# A nanobody against ribosomal protein bL21

The target is bacterial large ribosomal subunit protein bL21: MYAVIETGGKQYRVEPGQVLVVEKLPGEPGEELTFQNLLMVVGDEGEPVVGTPYVPGAKALATVLGQERGKKILVFKYKPKSNYRRRQGHRQSQTRVRIDRIEL

The starting nanobody is: QLQLVESGGGLVQPGGSLRLSCEASGFTFSSLDFGWYRQAPGKQRELVAFIEYDGSTYYADSVKGRFTISRDNAKNTVYLQMNSLRPEDTAIYYCATDKPIEGDGSVARRYWGKGTPVTVSS

Predicted complex (target, then binder):
């Protein structure tokens, strides 16, 4: 069984047990979150349930594993006449979650 | 303070009936969907019945025709009428809701009540 969820303007294929890193969400490690915008759910029998745009009542339950800051783009600024201490990293806040189950 | 409080559980004979209540406080009740879940000893928690904000309902196959979920928005209460109870319905019954935490509603926080035990036995 898997689903396609939409959150933060991005789509993710998810299945139970999968660890997913998404744009920052509130929550401490161990808290339960629910993704509510499922574009599609494919059961173990292989027949998809496709939303218009979302499958009504379908949810992907997740547990927050942690909050982190990842690097999306490392911007290194170097000036020949100056100290190279002007390194700039653009870090996006991210949340690590485990998908526990899909409820249909 | 957000809270779900279940009540109405107890001991009942096979074929009997119980009505569970879930009172929600601190929520904007009329905009939320609610579910009744159960967990039997040694089993995973499972969805039993679900009611959307607009009154639409969904049931697990094992309880269709025997259980009825309903809501009273004026009392901030969700009900589960359980008829024709069987020993396999023995479980702790939980109320739950998902409260959106993003403006677009794509992510919610799951809230659970503490549960109300139901025992179906001769």
């Amino acid at each position: 069984m898997y689903a396609v969820i939409e959150t933060g303007g991005k789509q993710y294929r998810v299945e139970p047990g999968q660890v997913l890193v998404v744009e920052k969400l509130p929550g401490e490690p161990g808290e339960e979150l629910t993704f509510q915008n499922l574009l599609m759910v494919v059961g173990d029998e292989g027949e998809p349930v496709v939303g218009t745009p979302y499958v009504p009542g379908a949810k992907a339950l997740a547990t927050v594993l942690g909050q982190e800051r990842g690097k999306k783009i490392l911007v290194f600024k170097y000036k020949p006449k100056s100290n190279y201490r002007r390194r700039q990293g653009h870090r996006q806040s991210q949340t690590r979650v485990r998908i526990d189950r899909i409820e249909l | 303070q957000l809270q779900l409080v279940e009540s109405g559980g107890g001991l009942v004979q096979p074929g009997g009936s119980l009505r569970l209540s879930c009172e929600a406080s601190g929520f904007t009740f009329s905009s939320l969907d609610f579910g009744w879940y159960r967990q039997a000893p040694g089993k995973q928690r499972e969805l039993v019945a679900f009611i959307e904000y607009d009154g639409s309902t969904y049931y697990a196959d094992s309880v269709k025709g025997r259980f009825t979920i309903s809501r009273d928005n004026a009392k901030n209460t969700v009900y589960l009428q359980m008829n024709s109870l069987r020993p396999e319905d023995t479980a702790i019954y939980y109320c739950a809701t998902d409260k959106p935490i993003e403006g677009d509603g794509s992510v919610a926080r799951r809230y659970w009540g503490k549960g109300t035990p139901v025992t179906v036995s001769s």

The site combines target strands, notably E31 to F35, with neighboring loops. It offers nonpolar side chains (L25, L33, F35), polar groups (T7, T34, Q36, N37) and charges (E31, K59, E103). The binder meets it mostly through its third complementarity-determining loop, CDR3, with further contacts from CDR2 and the framework.

Numbering runs sequentially along each chain and follows no antibody scheme. Each step changes the running best, which is initially the starting nanobody. All structures and binding effects here are computed predictions, and none is measured.

## CDR3 along the target's strands

What happens with Y to V at position 58, D to L at position 98 and G to H at position 105? Predicted affinity decreases, and the changes are dropped. Binder D98 hydrogen-bonds to target T34 and forms a salt bridge with target K59, whereas binder Y58 and G105 only graze the surface. Leucine can make neither polar contact, a plausible cost, but the variant has no reliable pose and the changes cannot be separated.

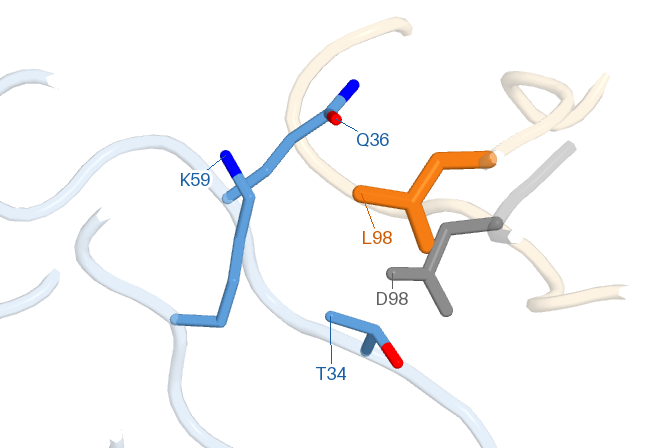
D to L at position 98, with the old side chain gray, the new one orange and target T34, Q36 and K59 blue. In every panel, a dashed line is a polar contact in that particular model; some don't hold up in repeat predictions, and the text doesn't count them.

How does R to N at position 110 fare? It is computed to be strongly unfavorable. Binder R110 pairs its backbone with target E32, rests against target L61 and forms a salt bridge with target E103, despite the like charge of target R101 nearby. The variant cannot be placed with confidence, but the short, neutral asparagine presumably gives up both reach and charge pairing.

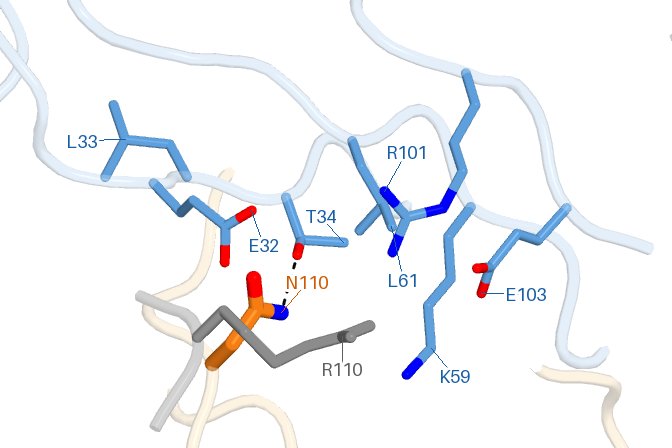
R to N at position 110, near target E32, L61, R101 and E103.

What follows from D to E at position 98, I to V at position 101 and S to P at position 106? Predicted affinity decreases sharply, and no dependable pose emerges. Binder S106 hydrogen-bonds to target T7 and pairs its backbone with target Q36. Proline, lacking both a hydroxyl and a backbone NH, is a reasonable suspect, although the accompanying changes may also disturb contacts with target T34, K59 and P26.

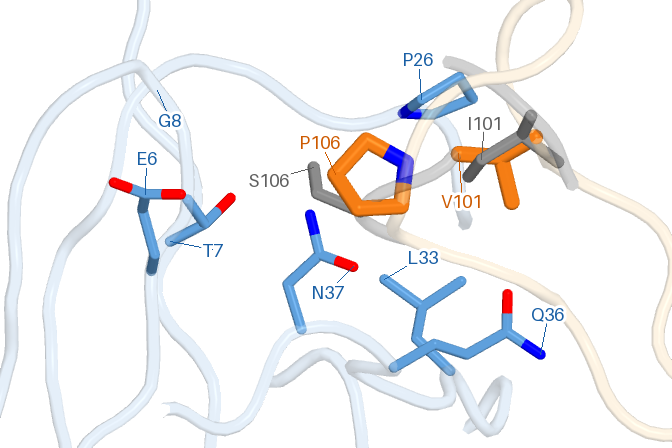
S to P at position 106 and I to V at position 101, with target T7, P26, Q36 and N37.

## Around target L25 and P26

What does E to N at position 102 do? Predicted affinity increases greatly, and this variant becomes the running best. In CDR3, E102 has no consistent partner, while N102 lies against target L25. Removing a charge may let the loop settle beside this nonpolar patch of a rather acidic site.

Contacts shift elsewhere too. Binder F50 now meets target P56 and G57, and binder Y58 settles on target P56. Binder Y37 loses target E103, and binder D98 keeps its salt bridge to target K59 but loses the close packing.

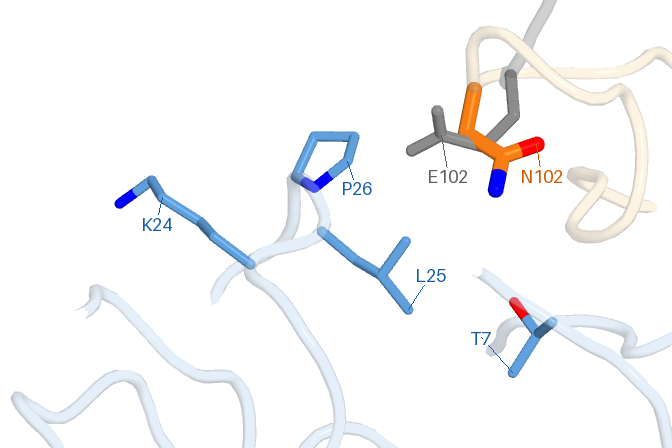
E to N at position 102, beside target K24, L25 and P26.

What is the effect of F to L at position 50, D to Y at position 104 and R to K at position 109? The set is computed to be highly unfavorable and is discarded. In CDR2, L50 loses the ring's contacts with target P56 and G57. Binder Y104 lies on target L25 and P26 in place of the aspartate's hydrogen bond to the backbone of target G8. Binder K109 forms a salt bridge with target E31 and some hydrogen bonds appear elsewhere, but those from binder G105 to target Q36 and binder S106 to target T7 vanish. The losses seem to outweigh the gains.

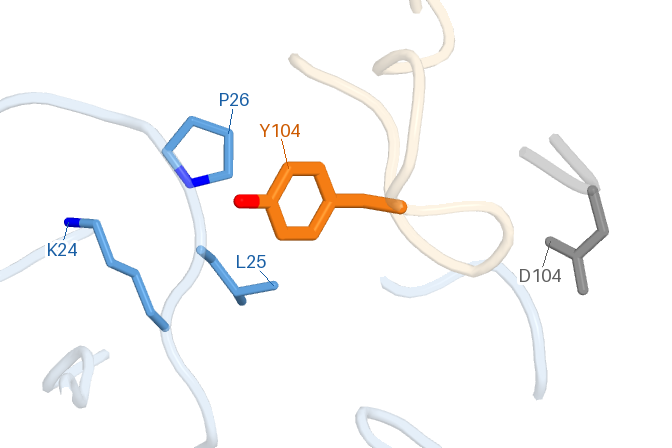
D to Y at position 104, with the old binder laid onto the new pose near target K24, L25 and P26.

What about G to N at position 105, V to L at position 107 and R to W at position 110? Predicted affinity decreases steeply, leaving the pose uncertain. In the running best, the G105 backbone bonds to target Q36, V107 nestles against target L25, L33 and F35, and R110 pairs with target E103. Added bulk or lost charge could each be responsible.

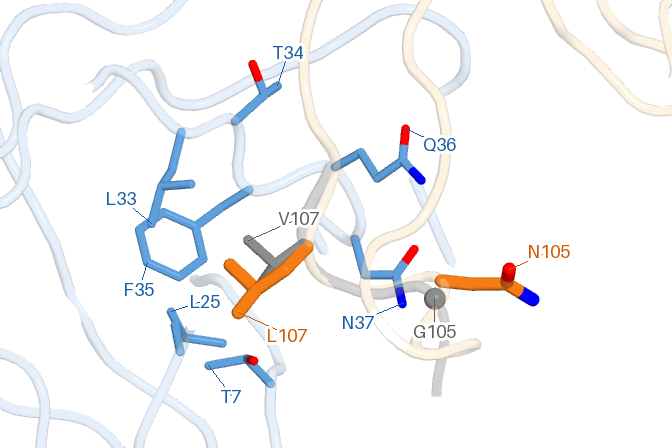
V to L at position 107 and G to N at position 105, laid onto the earlier pose near target L25, L33, F35 and Q36.

## Target L33 to Q36 and their surroundings

How do D to S at position 98, G to P at position 105 and R to I at position 109 fare together? They are computed to be very unfavorable, with no trustworthy pose. Serine cannot keep the salt bridge to target K59, and proline may distort the backbone that bonds to target Q36. Binder R109 only brushes the target at this stage, but its share is unknown.

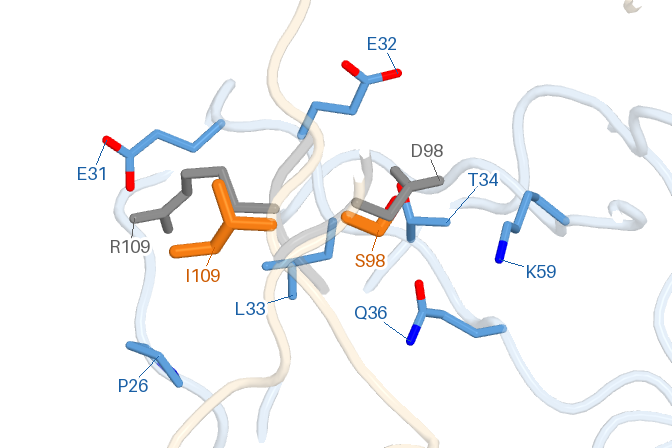
D to S at position 98 and R to I at position 109, with target E31, T34, Q36 and K59.

What comes of D to T at position 98? Predicted affinity increases, and T98 joins N102 in the running best. The aspartate's hydrogen bond to target T34 and salt bridge to target K59 give way to a hydrogen bond with target Q36 and packing against that same lysine. A charge is evidently dispensable here. Threonine's combination of hydroxyl and methyl may suit a spot between an amide and the lysine's hydrocarbon stem.

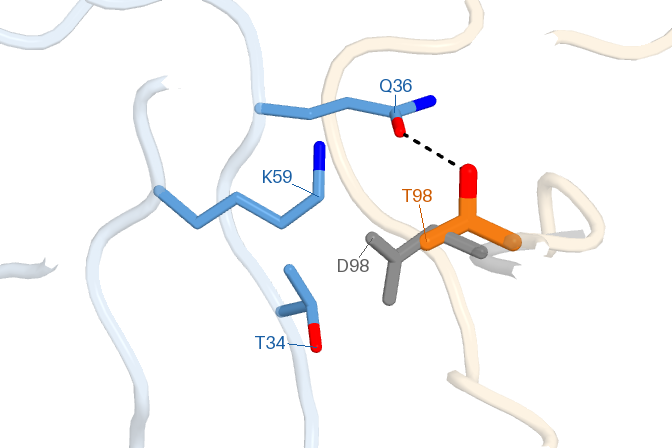
D to T at position 98, among target T34, Q36 and K59.

What does V to S at position 107 bring? It brings a large decrease in predicted affinity. Binder V107 covers the nonpolar cluster of target L25, L33 and F35. The variant has no well-defined pose, but a small, polar serine probably fills that space poorly and is costly to remove from water.

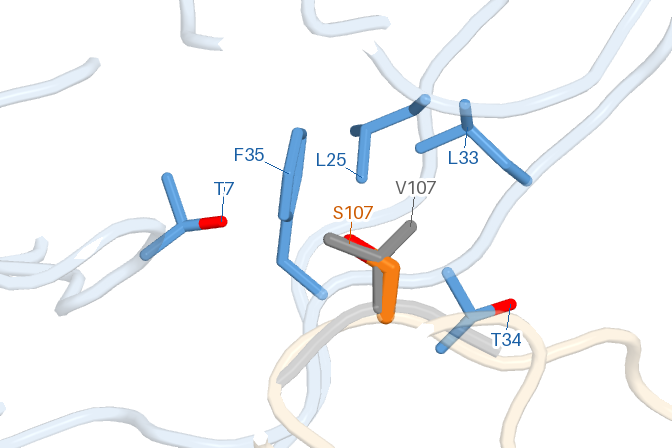
V to S at position 107, facing target L25, L33 and F35.

How does the design respond to F to Y at position 34? Predicted affinity is essentially unchanged, and the running best keeps phenylalanine. This CDR1 position makes no lasting target contact with either ring, so the added hydroxyl appears to have little to offer.

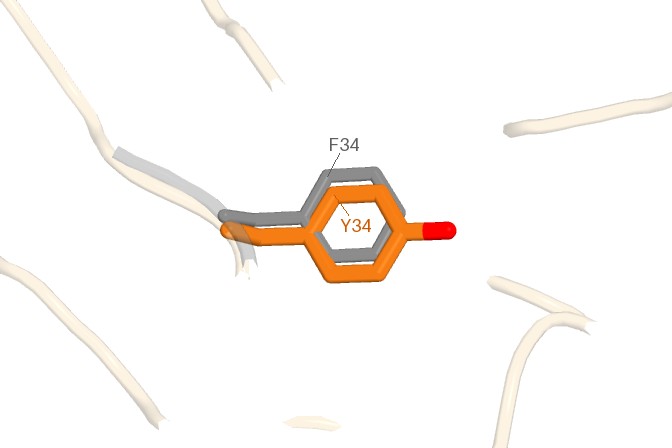
F to Y at binder position 34, with no target residue close enough to be drawn.

What results from S to Y at position 106, R to S at position 109 and R to N at position 110? The combination is computed to be strongly unfavorable, and its pose is unresolved. It removes the charges that pair with target E31 and E103 and puts a large ring where serine fits against target T7 and N37. Asparagine at position 110 is already costly alone in the starting design, though any of these changes may contribute.

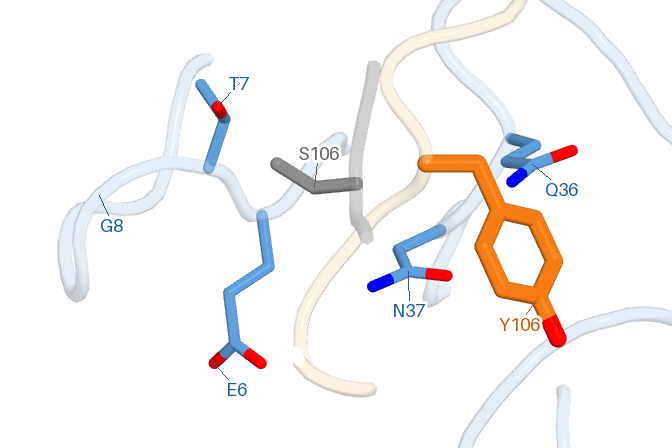
S to Y at position 106, laid onto the earlier pose beside target T7, Q36 and N37.

And D to G at position 104, S to T at position 106 and R to I at position 110? Predicted affinity decreases greatly, with no credible pose to inspect. Glycine lacks the side chain that bonds to the backbone of target G8, and isoleucine cannot form a salt bridge with target E103. Threonine keeps a hydroxyl, but this step cannot tell whether its extra methyl is tolerated.

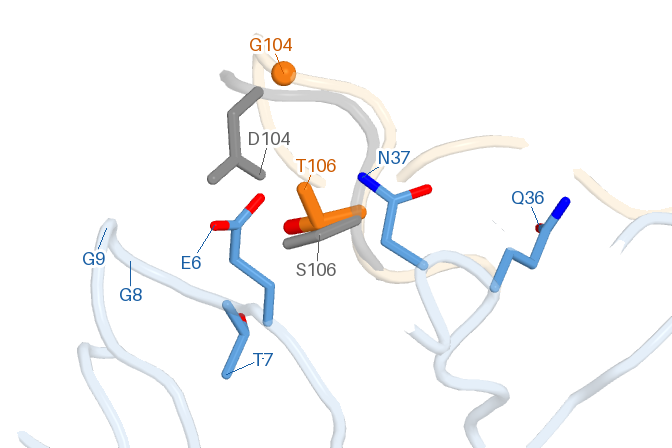
S to T at position 106 and D to G at position 104, near target T7, G8, Q36 and N37.

## CDR2 and the target's prolines

What happens with Y to V at position 58 alone? Predicted affinity stays about level, and tyrosine is retained. Valine touches target P56 as the ring does, although framework residue L47 loses its contact with target G57. This tolerance suggests that the opening step's decrease comes from position 98 or 105, with the caution that the background now differs.

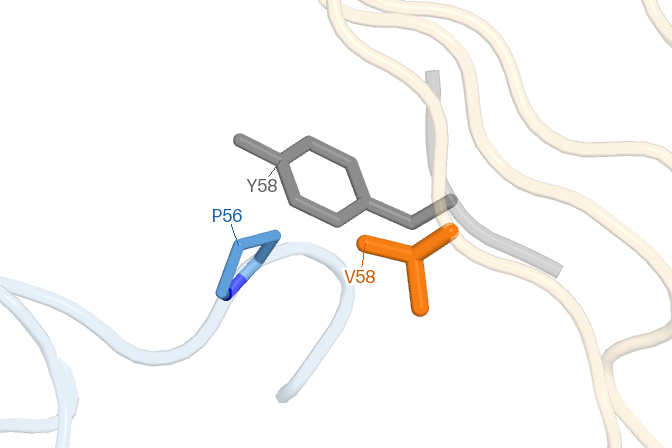
Y to V at position 58, next to target P56.

What do Y to R at position 53, D to G at position 54 and I to V at position 101 do together? They are computed to be favorable, and all enter the running best. Neither CDR2 position holds a steady target contact before or after. Binder V101 keeps the contact with target P26 but lacks isoleucine's contact with target L33. These contacts do not explain the gain. A more positive binder might suit the acidic site, but no single change can take the credit.

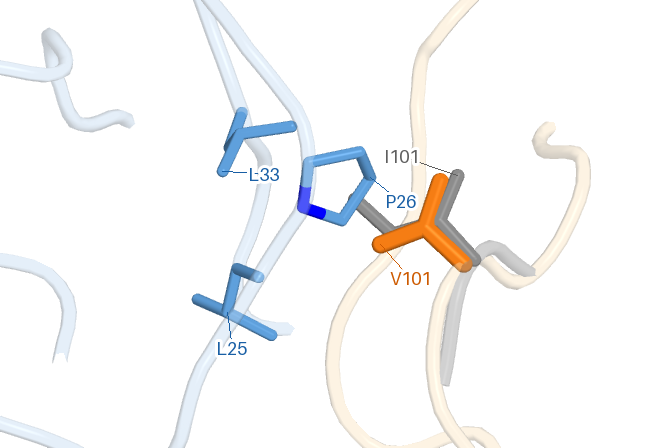
I to V at position 101, with target L25, P26 and L33.

## The middle and base of CDR3

How does V to T at position 107 turn out? Predicted affinity decreases, so valine stays. Threonine has nearly the same shape and still touches target L25, L33 and F35, but it replaces a methyl with a hydroxyl. Alongside the larger loss with serine, this suggests that both shape and nonpolar character matter.

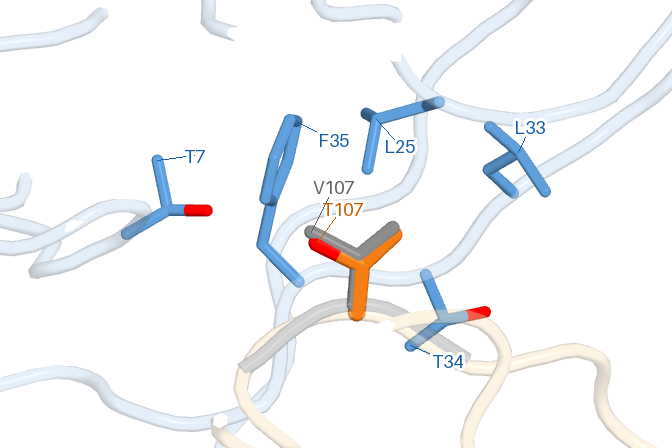
V to T at position 107, facing target L25, L33 and F35.

What is the effect of S to I at position 106? The change is computed to be highly unfavorable, and the binder has no reliable placement. Isoleucine cannot reproduce serine's side-chain hydrogen bond to target T7, and its branched bulk may disturb the backbone pairing with target Q36.

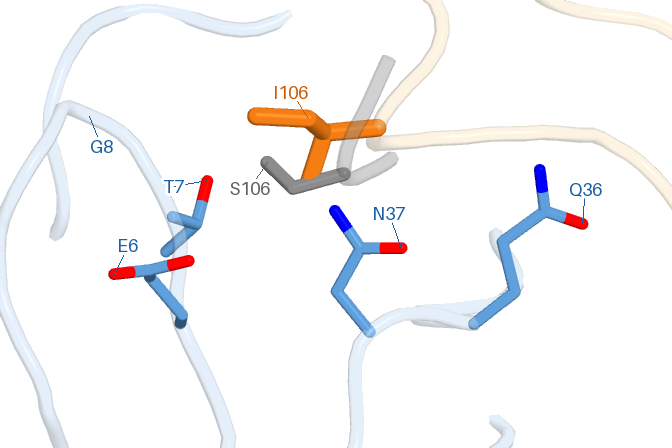
S to I at position 106, beside target T7, Q36 and N37.

What about S to D at position 106? Predicted affinity decreases, and serine remains. Aspartate preserves the contacts with target T7, Q36 and N37, which may explain why it costs less than isoleucine. It also bonds to the backbone of target G8, while binder D104 loses that bond and binder V101 gains contact with target L33. The nearby aspartates may repel each other or compete for the same partner.

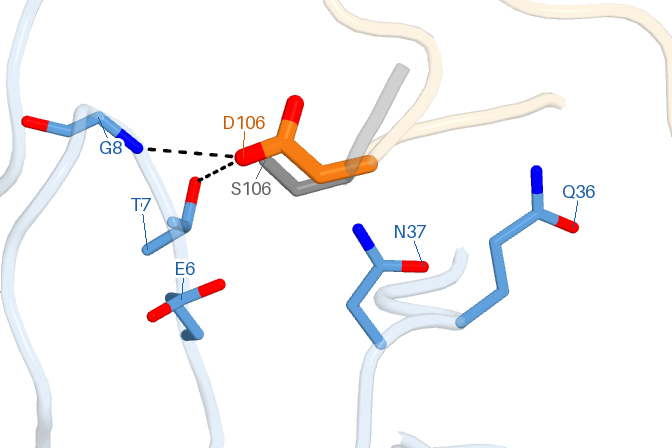
S to D at position 106, beside target T7, G8, Q36 and N37.

What follows from T to D at position 98, V to I at position 101 and N to E at position 102? Predicted affinity decreases sharply with this return to the starting residues. Binder D98 regains its bonds to target T34 and K59 in place of the bond to target Q36, and binder I101 still touches target P26. Binder E102, however, loses target L25, and binder F50 loses target P56. The result agrees with the earlier single changes at positions 98 and 102.

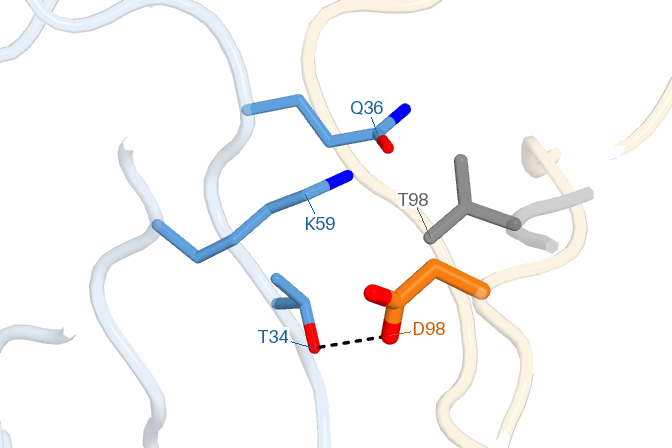
T to D at position 98, among target T34, Q36 and K59.

## What this target wants from a binder

The overall best design is: QLQLVESGGGLVQPGGSLRLSCEASGFTFSSLDFGWYRQAPGKQRELVAFIERGGSTYYADSVKGRFTISRDNAKNTVYLQMNSLRPEDTAIYYCATTKPVNGDGSVARRYWGKGTPVTVSS

It carries Y to R at position 53, D to G at position 54, D to T at position 98, I to V at position 101 and E to N at position 102. Its predicted affinity is far above that of the start, and its interface is modelled with confidence.

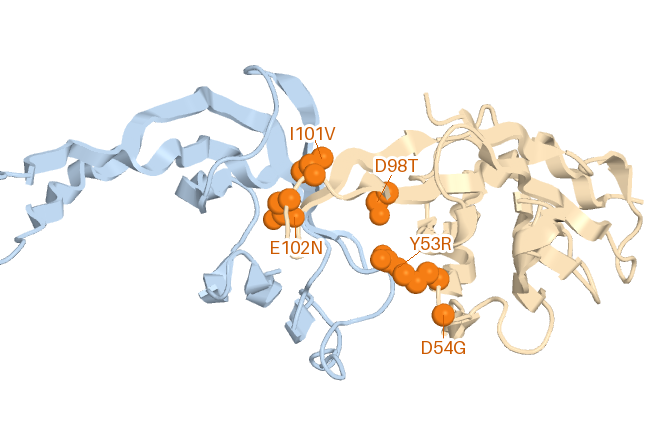
The whole final complex, with the target pale blue, the binder pale orange and side chains that differ from the start as orange spheres.

The predictions favor a CDR3 whose backbone hydrogen-bonds to target T34 through binder A108, and to target Q36 through binder G105 and S106. Position 106 does best with a small, polar serine facing target T7, and position 107 with a compact, nonpolar valine on target L25, L33 and F35. Arginine is favored at position 110, opposite target E103. Binder D104 and R109 add contacts with target G8 and E31, though neither is tested alone.

The clearest predicted gains come from neutral, polar side chains in place of acids: asparagine at position 102, beside target L25, and threonine at position 98, between target Q36 and K59. Binder L47, F50 and Y58 cover target P56 and G57, with valine tolerated at position 58. Binder R53, G54 and V101 are supported only as a group.

The predictions argue against acids at positions 98 and 102, a bulky or acidic residue at 106, a polar one at 107, and loss of the arginine at 110.